Engineer: The target is Immunity protein 22 from a Chitinophagaceae bacterium: MTQLSAFWLARFDNEQDLINYIEYHHDAAGNATCPFDAALGGHGYDADYLECVYTDPEDLVHETGDFSYAEHFGAALQEKVQAIGGEWNTLLMLTARKGAYNDFLFGAEPAESPAPHLRFVESFVYEVTEQEDGIN

The starting nanobody, numbered sequentially along its chain, is: QVQLVESGGGLVQAGGSLRLSCAASGSPISKYAIGWYRQAPGKQRELVAAIRRDGDINYADSVKGRFTLSRDNAKNTVYLQMNSLKPEDTAVYYCNVGRRVLYWGQGTQVTVSS

Modelled complex:
């Protein structure tokens, strides 16, 4: 099964600003919106597959191995984050499975934005097996 | 697509013990960083203990020496052993994948009476 993990670096002044950026909000008409979804093109990502870390910039690179499925990308992600450098305090991951959840990520251009400062790192494409997925 | 279910909460007197369980299905729990969190009424949810994917374990200062996190891969379960419980430990306890912030289970209630 083909799976993708897409990564962004960001900087927020506080953790609540991160939560407000990634959380869906419903308006009076019942429309669900969030700033991160808008940055991705308004596809409506499945938040069950969003992971993030908010920490001091000097610690961020040590968190790359703790994301789900990091056995497929963790070392490469760490190298990319180190090479980008800068004072990032947030790493965001969206996971997609081809033909299933968040499938739009397989063809999407990287989202970047000056507010908040959102920097695309990379999309890692990998295969997962039935055993790795816990299908028995 | 791991699913996590919390259990093992209850009413206990101060100084007592409880063992919480975080049972995983749909994937091996050893593939994930797992955290225990708690939320008391009117307070923000806070991290209590976490196990990283490499097996390293961290505790909040307020629970160090009283709580012990462990993982049993054969049972696909993470445990939180809570000893020397205090009334301020009263909360709903949640387990989650350590990087997932928008999805939370039902939790399990822990109530510590004085």
């Amino acid at each position: 099964m083909t799976q993708l993990s897409a990564f962004w670096l960001a900087r927020f002044d506080n953790e609540q600003d991160l939560i407000n950026y990634i959380e869906y909000h419903h308006d009076a008409a019942g429309n669900a919106t969030c700033p991160f979804d808008a940055a991705l093109g308004g596809h409506g990502y499945d938040a069950d597959y969003l992971e993030c870390v908010y920490t001091d910039p000097e610690d961020l690179v040590h968190e790359t191995g703790d994301f789900s499925y990091a056995e497929h990308f963790g070392a490469a992600l760490q190298e990319k984050v180190q090479a980008i450098g800068g004072e990032w305090n947030t790493l965001l991951m969206l996971t997609a499975r081809k033909g299933a959840y968040n499938d739009f990520l397989f063809g999407a251009e990287p989202a970047e934005s000056p507010a908040p400062h959102l920097r695309f790192v990379e999309s890692f494409v990998y295969e997962v097996t039935e055993q790795e997925d816990g299908i028995n | 697509q791991v699913q996590l279910v919390e259990s093992g909460g209850g009413l206990v007197q101060a100084g007592g013990s409880l063992r919480l369980s975080c049972a995983a299905s749909g994937s091996p729990i050893s593939k994930y960083a797992i955290g225990w969190y708690r939320q008391a009424p009117g307070k923000q949810r806070e991290l209590v203990a976490a196990i990283r994917r490499d097996g390293d374990i961290n505790y909040a200062d307020s629970v160090k020496g009283r709580f012990t996190l462990s993982r049993d891969n054969a049972k696909n379960t993470v445990y939180l052993q809570m000893n020397s419980l205090k009334p301020e430990d009263t909360a709903v306890y949640y387990c989650n994948v350590g990087r997932r912030v928008l999805y939370w289970g039902q939790g399990t209630q822990v109530t510590v009476s004085s």

Analyst: All structures and binding outcomes here are computed predictions, not measurements.

Engineer: The first candidate is p.Arg53Ser, in the nanobody's CDR2. How does it compare with the starting design, our reference?

Analyst: It is predicted to diminish binding greatly. Arg53 forms a salt bridge with the target's Glu71, lies against Asp66 and Ala70, and makes hydrogen bonds to Gly65 and Asp66. The serine candidate cannot be placed reliably on the target. Serine may simply be too short to cover this helical patch. The reference stays.

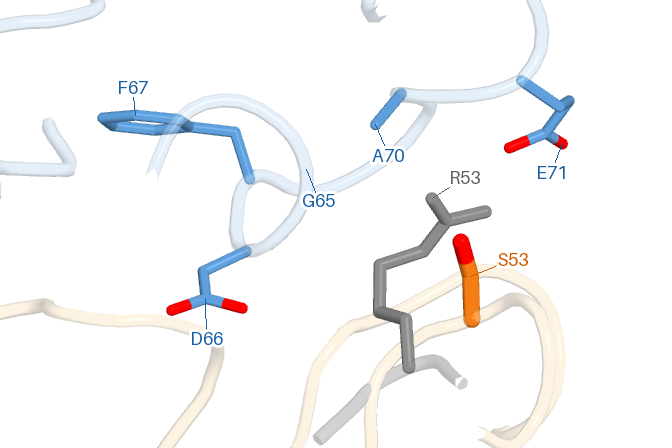
Replacement p.Arg53Ser near the target's Gly65, Asp66, Ala70 and Glu71, with the old side chain gray, the new one orange and target residues blue. Dashes in these pictures mark polar contacts in a single prediction; the text goes by what most predictions agree on, which may be fewer bonds.

Engineer: What about p.Ala33Leu/p.Val101Met/p.Tyr103Phe, in CDR1 and CDR3?

Analyst: Predicted affinity decreases, so the set is dropped. In the reference, Ala33 grazes the target's Asp66, Val101 rests on Cys52, and Tyr103 on Asp48. The new side chains are larger or less polar, but the modelled complex is too uncertain to show what they touch or which is responsible.

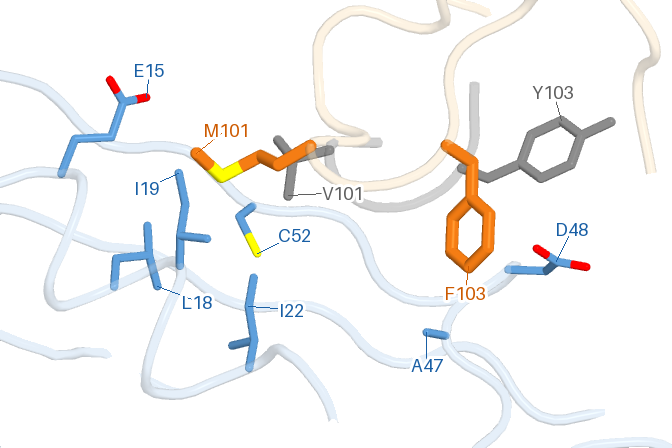
Replacements p.Val101Met/p.Tyr103Phe with the target's Leu18, Ala47, Asp48 and Cys52.

Engineer: And p.Pro28Lys, in CDR1?

Analyst: That is predicted to boost binding. Pro28 only skims the target's Gln131, Glu132 and Gly134. Lysine hydrogen-bonds to the backbone of Gln131 and lies against Gly134. A long, positive side chain plausibly suits this acidic end of the target. This candidate becomes the reference.

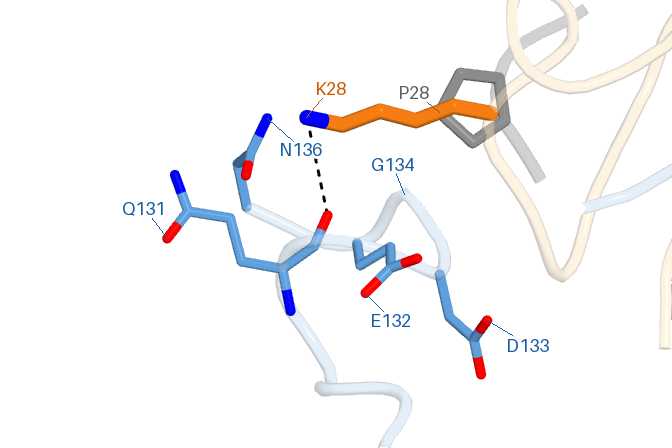
Replacement p.Pro28Lys beside the target's Gln131, Glu132 and Gly134.

Engineer: Further along that loop, what does p.Lys31Ser do?

Analyst: It is expected to reduce affinity. Lys31 leans on the target's Tyr69 and Glu132 and forms a salt bridge with the latter. Serine keeps touching Tyr69 and adds a hydrogen bond between their backbones, but loses Glu132. The binder's Ser27 and Lys28 pick up contacts too, yet these apparently do not make up for the charge pair. We keep Lys31.

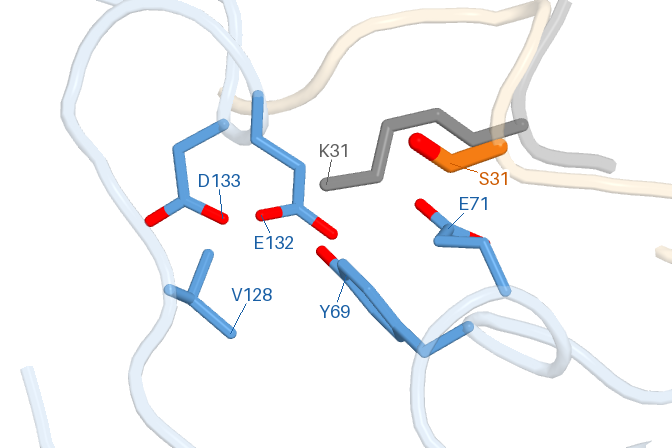
Replacement p.Lys31Ser near the target's Tyr69, Glu71 and Glu132.

Engineer: How does p.Lys31Met/p.Arg52Asn/p.Tyr103Met fare, with a replacement in each CDR?

Analyst: The combination is predicted to be very damaging and is set aside. It removes the positive charge that Lys31 offers the target's Glu132, and the one Arg52 offers Glu63 and Asp66. It also takes away the ring resting on Asp48. No dependable binding arrangement emerges. Losing charge against an acidic surface is a plausible cause, though the effects cannot be separated.

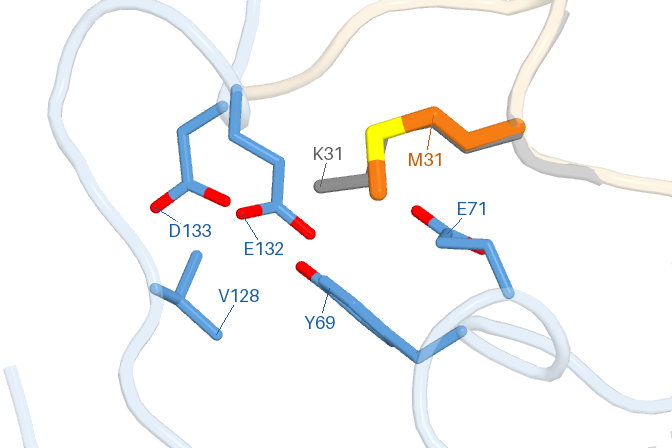
Replacement p.Lys31Met, with the variant laid onto the earlier design's pose, near the target's Tyr69, Glu71 and Glu132.

Engineer: What happens with p.Ser27Arg/p.Lys28Ile/p.Tyr32Val, all in CDR1?

Analyst: Predicted affinity decreases sharply. In the reference, Ser27 pairs its backbone with that of the target's Asp133, Lys28 bonds to Gln131, and Tyr32 sits against Ser68 and Tyr69, hydrogen-bonding to the latter. Isoleucine and valine side chains cannot make such bonds, which may matter, but the candidate's position on the target is unresolved. The reference holds.

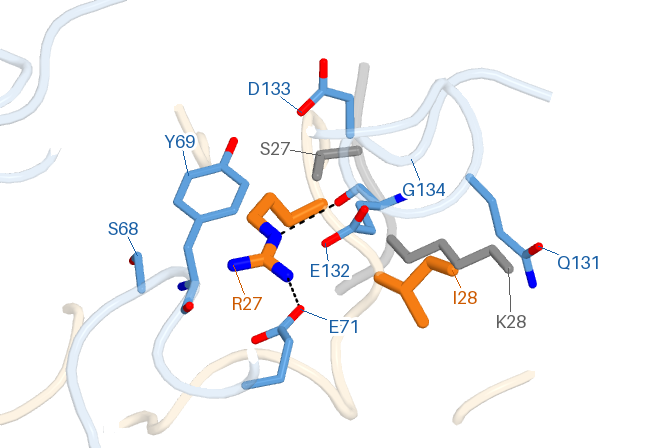
Replacements p.Ser27Arg/p.Lys28Ile with the target's Tyr69, Gln131, Asp133 and Gly134.

Engineer: Take p.Gly26Phe/p.Arg53Trp/p.Arg99His. What is the prediction?

Analyst: It is predicted to be severely harmful, and we leave it behind. Gly26 in CDR1 hardly reaches the target's Asp133, while Arg53 pairs with Glu71. Arg99 in CDR3 does much more: it forms salt bridges with Glu63 and Asp66, touches Glu51, Val53 and Phe67, and bonds backbone to backbone with Cys52. Histidine is shorter and mostly neutral, so it is a reasonable suspect. Without a trustworthy complex or separate replacements, that remains an inference.

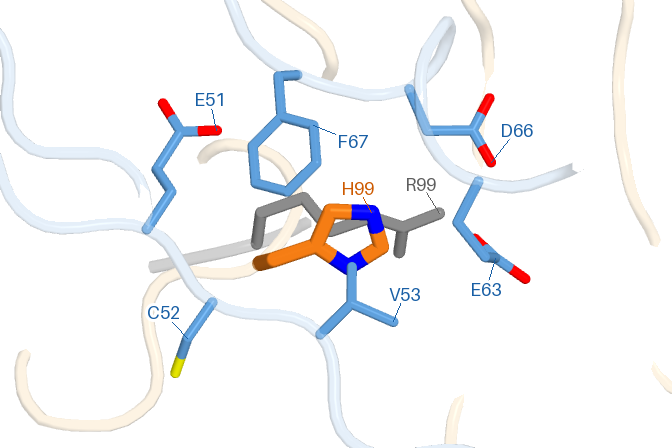
Replacement p.Arg99His among the target's Glu51, Cys52, Glu63, Asp66 and Phe67.

Engineer: What of p.Lys28Pro/p.Tyr32His/p.Ala33Leu, which includes a return to proline?

Analyst: This set is expected to enhance affinity, and it becomes the reference. Pro28 gives up lysine's bond to the target's Gln131 but now lies along Glu132, Asp133 and Gly134. His32 still rests on Ser68 and Tyr69, with its hydrogen bond going to Ser68 instead of Tyr69. Leu33, like alanine, only brushes Asp66.

Elsewhere, the binder's Ser27 and Lys31 gain hydrogen bonds to Tyr69, and Gln1 gains a backbone bond to Tyr49, while Arg52 loses several contacts, including its salt bridge with Glu63. The smaller ring at 32 may let CDR1 settle around Tyr69, but the credit belongs to the set.

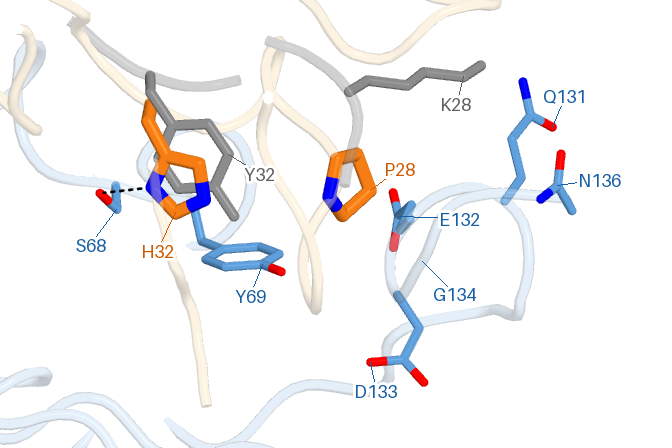
Replacements p.Lys28Pro/p.Tyr32His near the target's Ser68, Tyr69, Glu132, Asp133 and Gly134.

Engineer: Suppose position 33 loses its side chain, with p.Leu33Gly?

Analyst: That is predicted to diminish binding, so leucine stays. Both residues make only marginal contact with the target's Asp66. The binder's Arg52 even recovers its salt bridge with Glu63, although Gln1 loses its backbone bond to Tyr49. The contacts do not explain the result well. Glycine may leave the end of CDR1 too flexible.

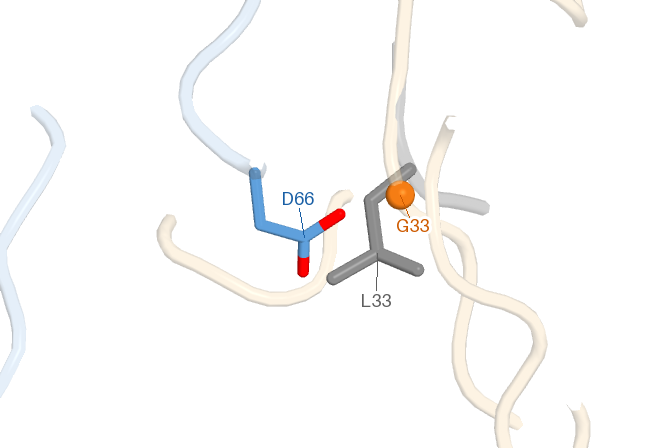
Replacement p.Leu33Gly beside the target's Asp66.

Engineer: How about p.Arg53Trp/p.Val101Met/p.Tyr103Phe on this reference?

Analyst: Predicted affinity increases, and all three are carried forward in a new reference. Trp53 gives up arginine's salt bridge with the target's Glu71 and its bond to Gly65, and lays a broad ring against Ala70 and Glu71. Met101 keeps valine's contact with Cys52 and extends to Leu18. Phe103 rests on Ala47 and Asp48, where tyrosine was only grazing Asp48. Meanwhile, the binder's Arg52 loses its salt bridge with Asp66, and Arg99 gains a backbone bond to Glu51.

Better nonpolar coverage seems to outweigh the lost charge pairs. Each of these replacements appeared earlier in a losing set, so their value may depend on their surroundings, and none can claim the gain alone.

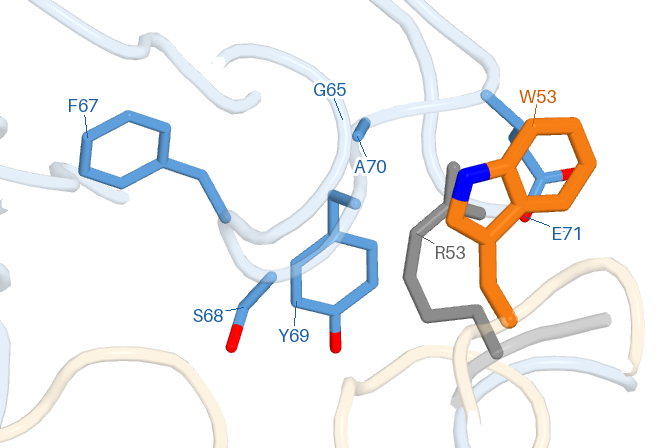
Replacement p.Arg53Trp with the target's Gly65, Ala70 and Glu71.

Engineer: What does a ring at position 33 do, as in p.Leu33Phe?

Analyst: It is expected to reduce affinity substantially. In the current reference Leu33 sits against the target's Asp66, and phenylalanine does too. The differences lie elsewhere: the binder's Ser27 loses its bond to Tyr69, and Arg99 loses both its backbone bond to Glu51 and its contact with Phe67, though Met101 reaches Glu15. The rigid ring may nudge the neighbouring loops out of place. We retain leucine.

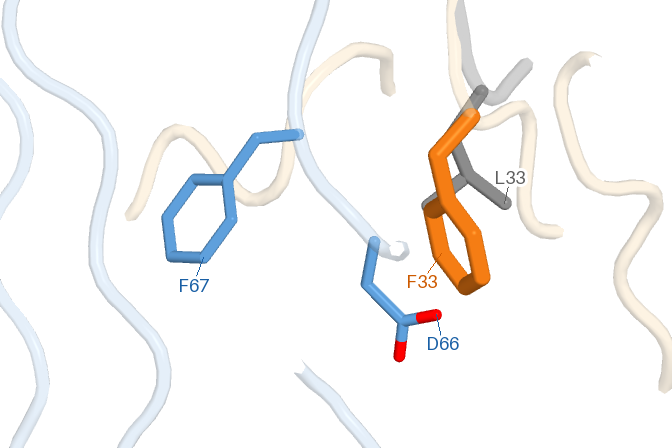
Replacement p.Leu33Phe near the target's Asp66 and Phe67.

Engineer: And p.Lys31Asp/p.His32Tyr/p.Met101Val?

Analyst: Together they are predicted to be highly damaging. Lys31 by now forms salt bridges with the target's Glu71 and Glu132 and a backbone bond with Tyr69. Aspartate only touches Tyr69, and brings a negative charge near those glutamates. Tyr32 bonds to Tyr69 but loses histidine's hold on Ser68, and Val101 falls short of Leu18. Charge repulsion would fit the earlier result with serine at 31, though the other replacements may contribute. The reference is unchanged.

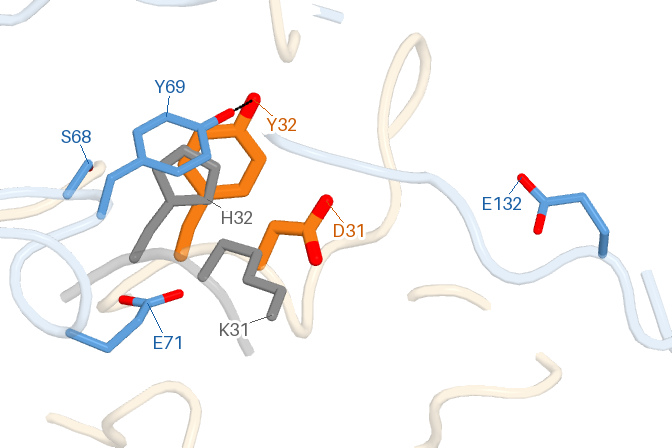
Replacements p.Lys31Asp/p.His32Tyr among the target's Ser68, Tyr69, Glu71 and Glu132.

Engineer: Does p.Asp56Thr, in CDR2, make a difference?

Analyst: It is predicted to be tolerated, with essentially no change. Neither residue keeps steady contact with the target. The binder's Arg52 regains a salt bridge with Asp66 and a bond to the backbone of His62, without an evident benefit. The reference keeps Asp56.

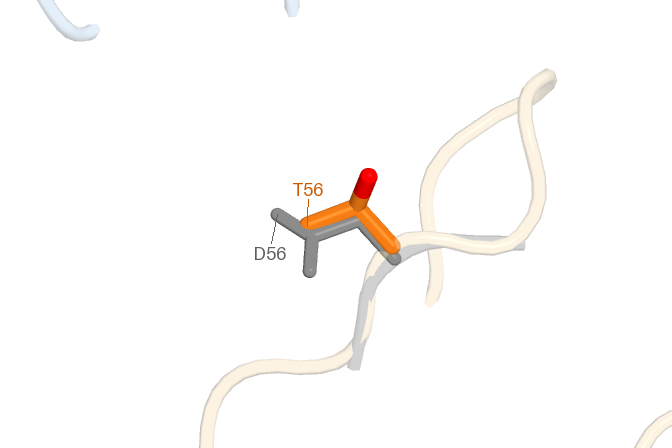
Replacement p.Asp56Thr, with no target residue close enough to be drawn.

Engineer: What is expected of p.Leu33Ile/p.Arg100Trp/p.Leu102Phe?

Analyst: Predicted affinity decreases steeply, and the set is not kept. Leu33 contacts the target's Asp66. In CDR3, Arg100 lightly touches Asp48, Leu50 and Glu51, and Leu102 nestles against Ile22 and Glu23. The candidate has no reliably modelled complex. Added bulk, lost charge or different branching at 33 could each be involved.

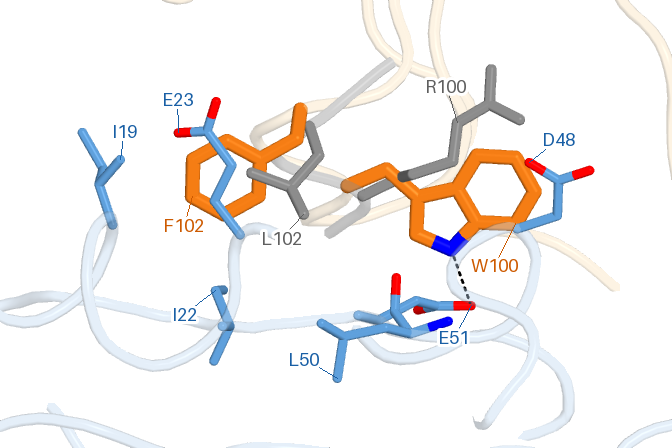
Replacements p.Arg100Trp/p.Leu102Phe near the target's Ile22, Glu23, Asp48, Leu50 and Glu51.

Engineer: And p.Leu33Trp/p.Gly98Ala/p.Leu102Phe?

Analyst: This is predicted to diminish binding by a wide margin, so the reference stands. Trp33 still contacts the target's Asp66, and Phe102 still contacts Ile22 and Glu23, so the larger rings find no new partners. Ala98 in CDR3 loses glycine's faint contacts with Glu51, Asp66 and Ser68. Despite some gains nearby, the binder's Arg99 loses its backbone bond to Glu51 and Met101 leaves Leu18. Crowding at 33 would agree with the phenylalanine result there, but it is not isolated here.

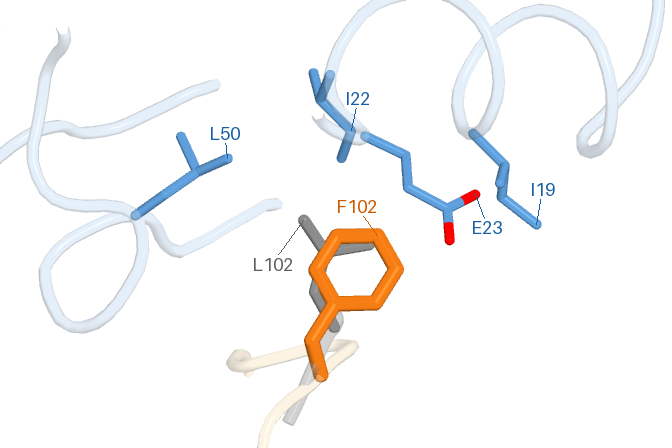
Replacement p.Leu102Phe with the target's Ile19, Ile22, Glu23 and Leu50.

Engineer: Which design is best overall?

Analyst: The one carrying p.Tyr32His/p.Ala33Leu/p.Arg53Trp/p.Val101Met/p.Tyr103Phe relative to the start. Its predicted binding is far better, and its interface is modelled with confidence.

Its sequence is: QVQLVESGGGLVQAGGSLRLSCAASGSPISKHLIGWYRQAPGKQRELVAAIRWDGDINYADSVKGRFTLSRDNAKNTVYLQMNSLKPEDTAVYYCNVGRRMLFWGQGTQVTVSS

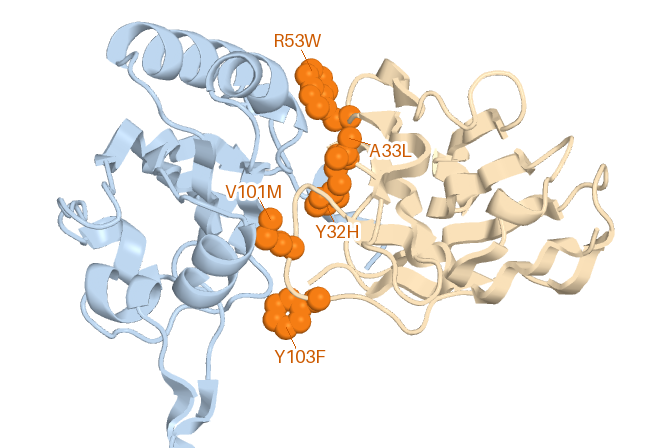
The whole final complex, with the target pale blue, the binder pale orange and the side chains that differ from the start as orange spheres.

Engineer: So what does this target want from a binder?

Analyst: The predictions favor long, positive side chains facing its acidic residues: the binder's Lys31 toward Glu71 and Glu132, and Arg99 toward Glu63 and Asp66, with backbone bonds to Glu51 and Cys52. They also favor hydrogen bonding around the target's Ser68 and Tyr69, supplied by Ser27, Lys31 and His32.

Around these, the favored design uses nonpolar contacts: Trp53 on the target's Ala70 and Glu71, Met101 on Leu18 and Cys52, Leu102 on Ile22 and Glu23, and Phe103 on Ala47 and Asp48. Position 53 appears to need a large side chain, and position 33 a medium one such as leucine. Position 28 can work with lysine or proline depending on context, and threonine at 56 makes little difference.

The predictions argue against serine at 31 or 53, and against glycine or phenylalanine at 33. With less certainty, because they came in combinations, they also discourage a negative charge at 31, histidine at 99, tryptophan at 33 and extra bulk at 98, 100 or 102.